Engineer: The target is a FeoA-like domain protein from Bacillales, associated with ferrous iron transport: MASTSCSLLRLQPGSTGSIHRIEGMNPILRRRLADLGVSEGVMIRLKGKGPFLGPITLECNGQLFAIRRKEASMIEVNVS

The starting antibody Fv is: VH: QVQLVQSGAEVKKPGASVKVSCKASGYTFTGYDISWVRQAPGQGLEWMGVINYDGDTLYAQKLQGRVTMTTDTSTSTAYMELRSLRSDDTAVYYCARIKKYGLDVWGQGTTVTVSS VL: DIQMTQSPSSLSASVGDRVTITCRASEDDSIWVSWYQQKPGKAPKLLIYADDKLQTGVPSRFSGSGSGTDFTLTISSLQPEDFATYYCQQLDPPFTFGQGTKLEIK

How does it sit?

Analyst: Every structure and binding effect here is calculated, not measured. Numbering runs sequentially along each chain. Heavy D33, V50, N52, D56 and L58 gather around target loop residue F52, while heavy Y101 and light L91 and F95 meet target L53. The light chain also covers target R68 and the following helix, with salt bridges to R68 and K70.

Engineer: Heavy V50 rests on target F52, heavy Y101 on L53, and light D92 pairs with R68. Does a variant with heavy V50T, heavy Y101L and light D92G show enhanced predicted affinity?

Analyst: No, predicted affinity is diminished. Both heavy positions keep their partners, but the salt bridge goes and light P93 leaves target F52. The lost charge pair may contribute.

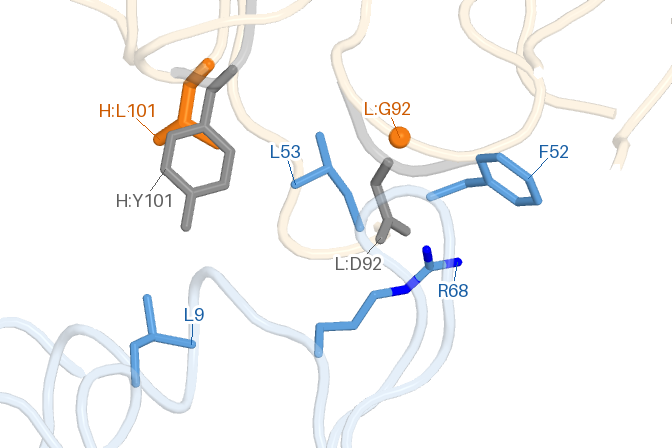
Heavy Y101L and light D92G near target L9, F52, L53 and R68, with old side chains gray, new ones orange and the target blue. These views use one predicted model apiece and draw its polar contacts as dashes; the text follows the consensus of the predictions, so the two can differ.

Engineer: Heavy D33 and N52 contact target F52, and light D51 pairs with K70. Would you expect heavy D33P, heavy N52Q and light D51G to help engagement?

Analyst: No, they should hinder it greatly. No reliable pose emerges, possibly because both patches are disturbed at once.

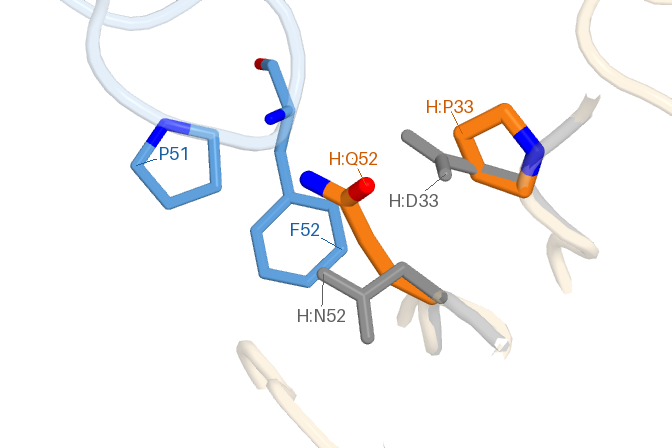
Heavy N52Q and D33P overlaid on the earlier pose, near target P51 and F52.

Engineer: Heavy V50 meets target F52, heavy I98 grazes L53, and light D29 has a salt bridge and backbone hydrogen bond to R68. Do heavy V50I, heavy I98L and light D29G improve recognition?

Analyst: Yes, predicted recognition improves, making this the baseline. Heavy I50 stays on target F52 and heavy L98 settles against L53, plausibly a closer hydrophobic fit. Light G29 gives up target R68, but light E27 takes over the pairing. Light P93 shifts from target F52 to L53 and G54.

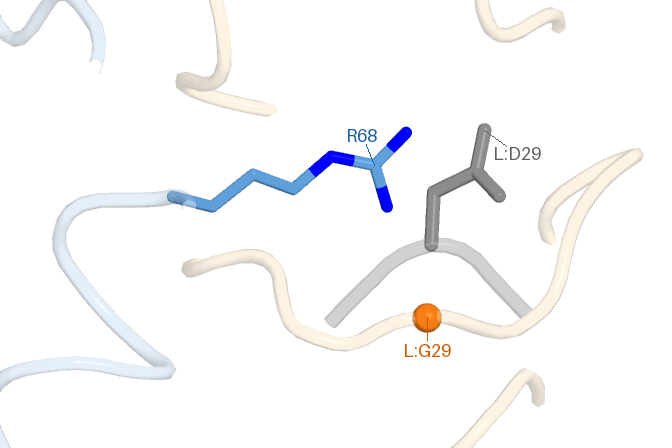
Light D29G beside target R68.

Engineer: Heavy Y101 contacts target L53, light E27 pairs with R68, and light W32 lies across R69, K70 and S73. Would ordering heavy Y101T, light E27H and light W32E give me a better binder?

Analyst: No, a much worse one is predicted, with no dependable pose. Removing two aromatic surfaces and a charge partner probably costs too much.

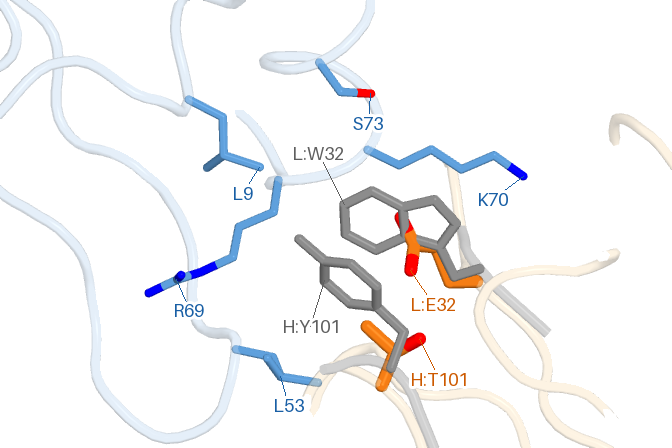
Light W32E and heavy Y101T with target L9, L53, R69, K70 and S73.

Engineer: Light S30 hydrogen-bonds to target N26 and E71, light D51 pairs with K70, and light P93 meets L53 and G54. Is weaker binding predicted for light S30L, D51R and P93Y?

Analyst: Yes, far weaker binding is predicted, and placement is uncertain. Arginine would face the target's lysine with a like charge, though the other edits may also hurt.

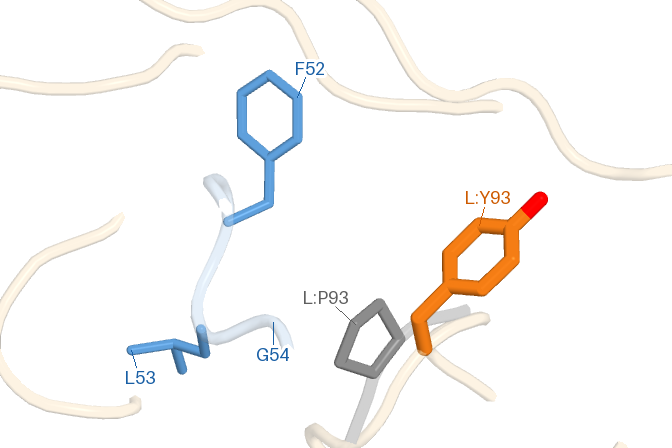
Light P93Y overlaid on the earlier pose, near target F52, L53 and G54.

Engineer: Heavy Y53 has no stable contact, heavy D56 touches target F52, and light I31 has a backbone hydrogen bond with K70. Do heavy Y53H, heavy D56L and light I31V enhance modelled affinity?

Analyst: Yes, modelled affinity is enhanced, and the baseline takes all three. Heavy L56 reaches both target P51 and F52, nonpolar rings that probably suit leucine better than aspartate. Light V31 keeps its bond and adds target R68. Heavy H53 makes no lasting contact.

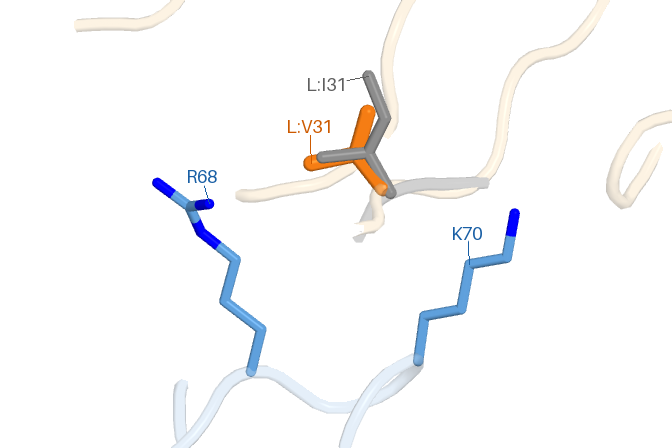
Light I31V with target R68 and K70.

Engineer: Heavy I50 and N52 flank target F52, and heavy L98 contacts L53. Would you expect heavy I50R, N52I and L98I to help engagement?

Analyst: No, they should hinder it severely, leaving no trustworthy pose. A long, charged arginine may fit poorly beside the target's phenyl ring.

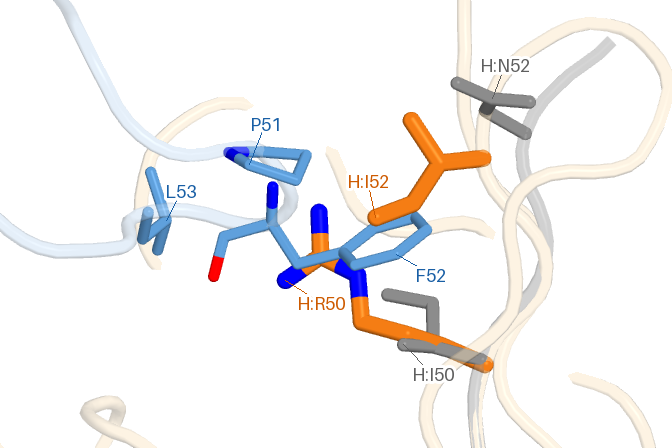
Heavy N52I and I50R overlaid on the earlier pose, near target P51, F52 and L53.

Engineer: Heavy L56 covers target P51 and F52, light S30 touches K70 and E71, and light D51 pairs with K70. Do heavy L56V, light S30A and light D51Y improve recognition?

Analyst: No, computed recognition worsens sharply. Heavy V56 loses target P51, and light A30 loses E71. Light Y51 touches target K70 but cannot pair with its charge, and light V31's bond there disappears. The losses probably add up.

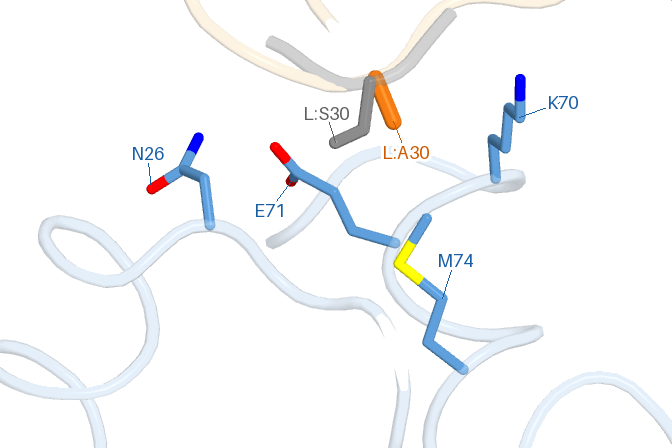
Light S30A with target N26, K70, E71 and M74.

Engineer: Light V31 contacts target R68 and K70, light D51 pairs with K70, and light L91 meets L53. Would light V31H, D51A and L91F give me a better binder?

Analyst: No, a far worse one is expected, without a credible pose. The salt bridge is impossible, and two added rings may crowd the interface.

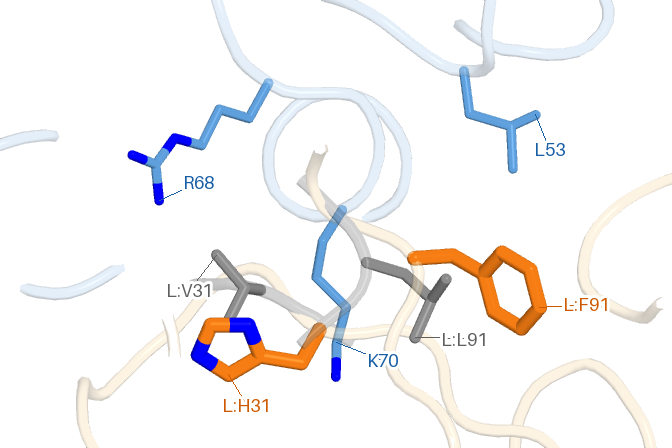
Light V31H and L91F with target L53, R68 and K70.

Engineer: Heavy G31 has no steady partner, heavy Y101 contacts target L53, and light F95 touches F52 and L53. Is weaker binding expected from heavy G31A, heavy Y101R and light F95H?

Analyst: No, better binding is expected, so this becomes the baseline. Light H95 stays against target F52 and hydrogen-bonds to its backbone, which phenylalanine's side chain cannot do. Heavy R101 keeps target L53, perhaps through its long stem, while heavy A31 has no steady contact. Light S30 gains a backbone bond with target E71, and light V31 leaves R68. The new bonds may explain the gain.

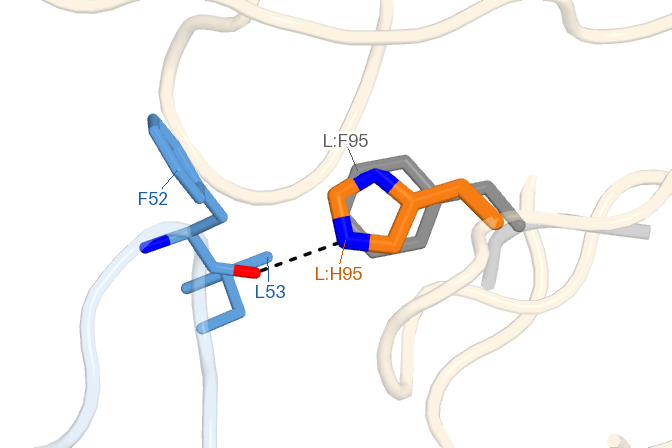
Light F95H with target F52 and L53.

Engineer: Heavy T57 skims target F52, light D51 pairs with K70, and light L91 contacts L53. Do heavy T57N, light D51P and light L91V enhance predicted affinity?

Analyst: No, predicted affinity is greatly diminished, and the pose is unresolved. Proline removes the charge, and valine may be too short.

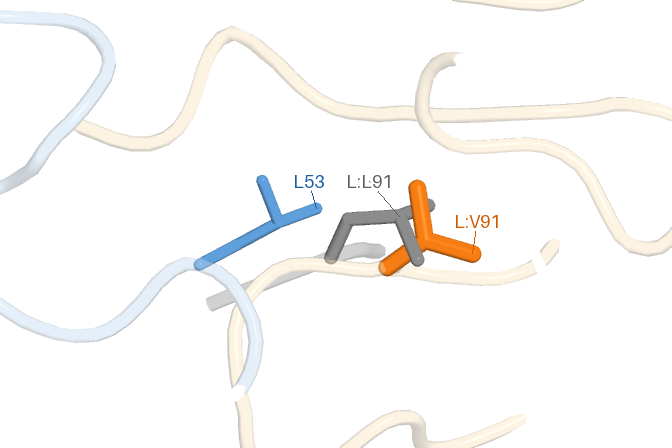
Light L91V overlaid on the earlier pose, beside target L53.

Engineer: Heavy I51 grazes target F52, heavy R101 contacts L53, and light P93 meets L53 and G54. Would you expect heavy I51G, heavy R101V and light P93L to help engagement?

Analyst: No, they should hinder it. The heavy contacts persist, but light L93 moves to target F52, abandoning L53 and G54. Proline's compact ring may fit this loop better.

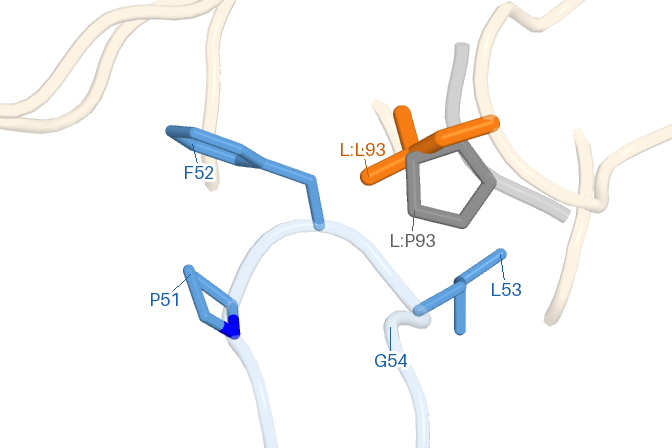
Light P93L with target P51, F52, L53 and G54.

Engineer: Heavy N52 and L58 touch target F52, and light L91 touches L53. Do heavy N52T, heavy L58S and light L91Q improve recognition?

Analyst: No, modelled recognition worsens greatly, with no convincing pose. Two leucines turn polar, probably weakening the hydrophobic cover around the loop.

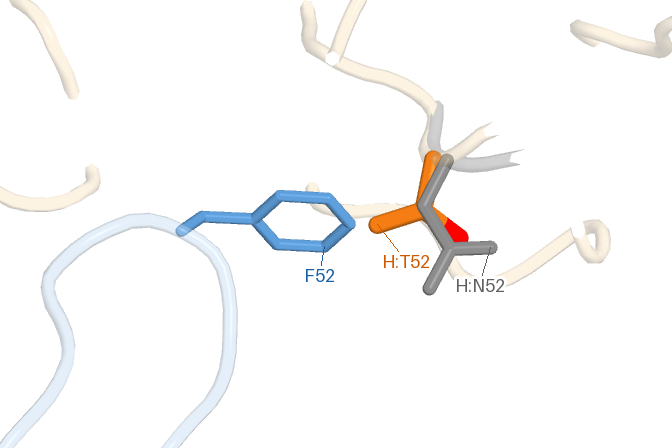
Heavy N52T overlaid on the earlier pose, beside target F52.

Engineer: Heavy N52 meets target F52, heavy L56 covers P51 and F52, and heavy L98 contacts L53. Would heavy N52Y, L56V and L98W give me a better binder?

Analyst: No, a much worse one is predicted, and its position is unclear. The large aromatics may overfill the space around the loop.

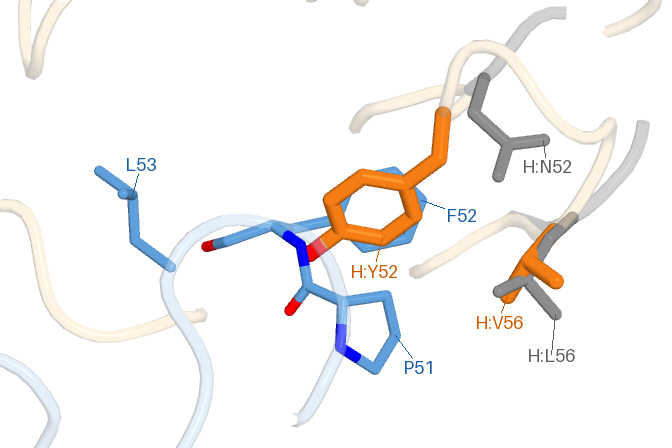
Heavy N52Y and L56V overlaid on the earlier pose, near target P51, F52 and L53.

Engineer: Heavy I50 and L58 press on target F52, which heavy T57 only brushes. Is weaker binding predicted for heavy I50A, T57V and L58V?

Analyst: Yes, weaker binding is predicted. The edited positions keep their contacts, but heavy L56 loses target F52 while light P93 gains it. Smaller side chains probably hold the ring more loosely.

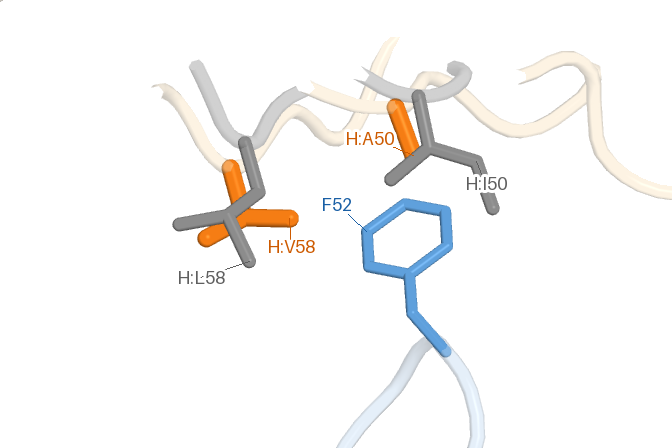
Heavy I50A and L58V around target F52.

Engineer: Light D28 has a backbone hydrogen bond with target R68, light D51 pairs with K70, and light P93 meets L53 and G54. Do light D28W, D51L and P93T enhance computed affinity?

Analyst: No, computed affinity falls steeply, and no firm pose remains. Removing two acids near the target's basic residues is a plausible cause.

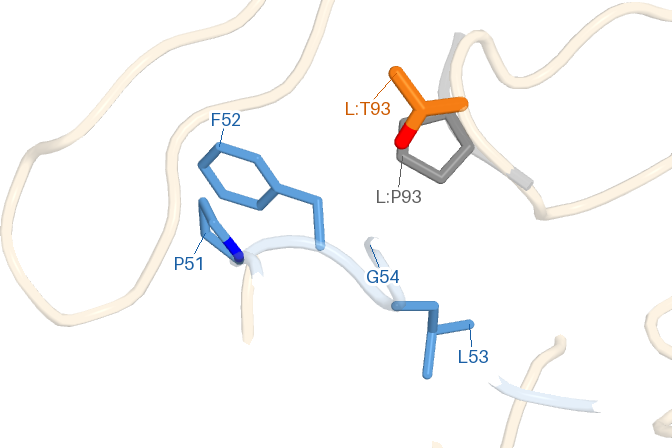
Light P93T overlaid on the earlier pose, near target P51, F52, L53 and G54.

Engineer: Light G29 skims target N26, R68 and E71, light V31 has a backbone bond with K70, and light L91 contacts L53. Would you expect light G29A, V31I and L91Q to help engagement?

Analyst: No, they should hinder it greatly. Light A29 gains target R68 and light I31 keeps its bond, but light S30's backbone bond with E71 disappears. Light Q91 hardly reaches the loop, suggesting that leucine's packing is missed.

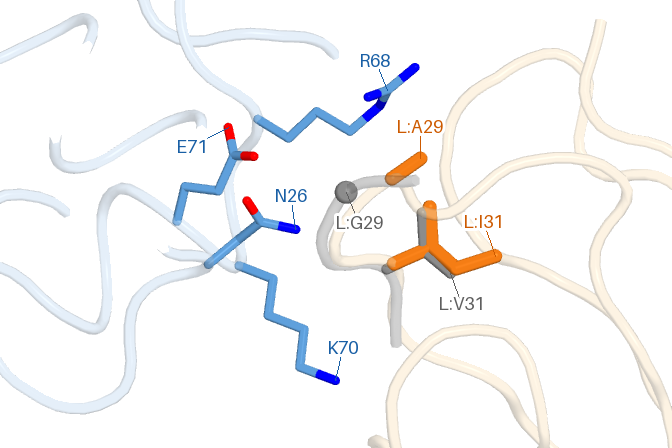
Light V31I and G29A with target N26, R68, K70 and E71.

Engineer: Which design is best overall?

Analyst: The one carrying heavy G31A, V50I, Y53H, D56L, I98L and Y101R with light D29G, I31V and F95H. It is predicted to bind far better than the start, with a confidently modelled interface: VH: QVQLVQSGAEVKKPGASVKVSCKASGYTFTAYDISWVRQAPGQGLEWMGIINHDGLTLYAQKLQGRVTMTTDTSTSTAYMELRSLRSDDTAVYYCARLKKRGLDVWGQGTTVTVSS VL: DIQMTQSPSSLSASVGDRVTITCRASEDGSVWVSWYQQKPGKAPKLLIYADDKLQTGVPSRFSGSGSGTDFTLTISSLQPEDFATYYCQQLDPPHTFGQGTKLEIK

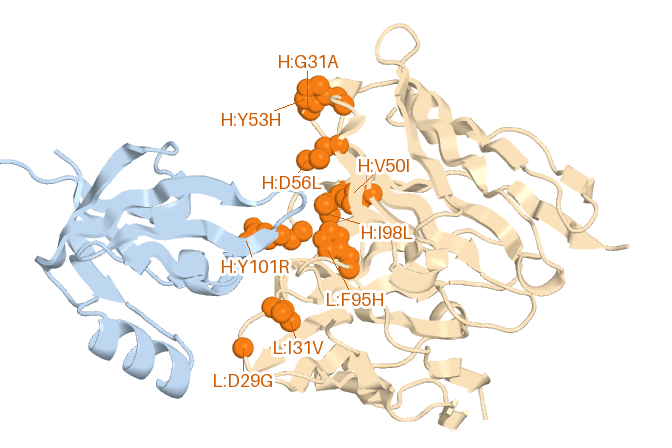
The final complex, target pale blue and binder pale orange, with changed side chains as orange spheres.

Engineer: What does this target want from a binder?

Analyst: Around target P51, F52 and L53, the predictions favor medium-sized hydrophobic side chains: heavy I50, L56, L58 and L98, and light L91 and P93. Polar heavy D33, N52 and R101 complete that enclosure, with light H95 bonding to the loop's backbone.

On the basic patch, they favor light E27 and D92 opposite target R68, light D51 opposite K70, and light W32 across the helix.

They disfavor shrinking the hydrophobic residues or crowding the loop with large aromatics. Every variant replacing light D51, light L91 or heavy N52 fares far worse, though edits always come in groups, so no single position's effect is isolated.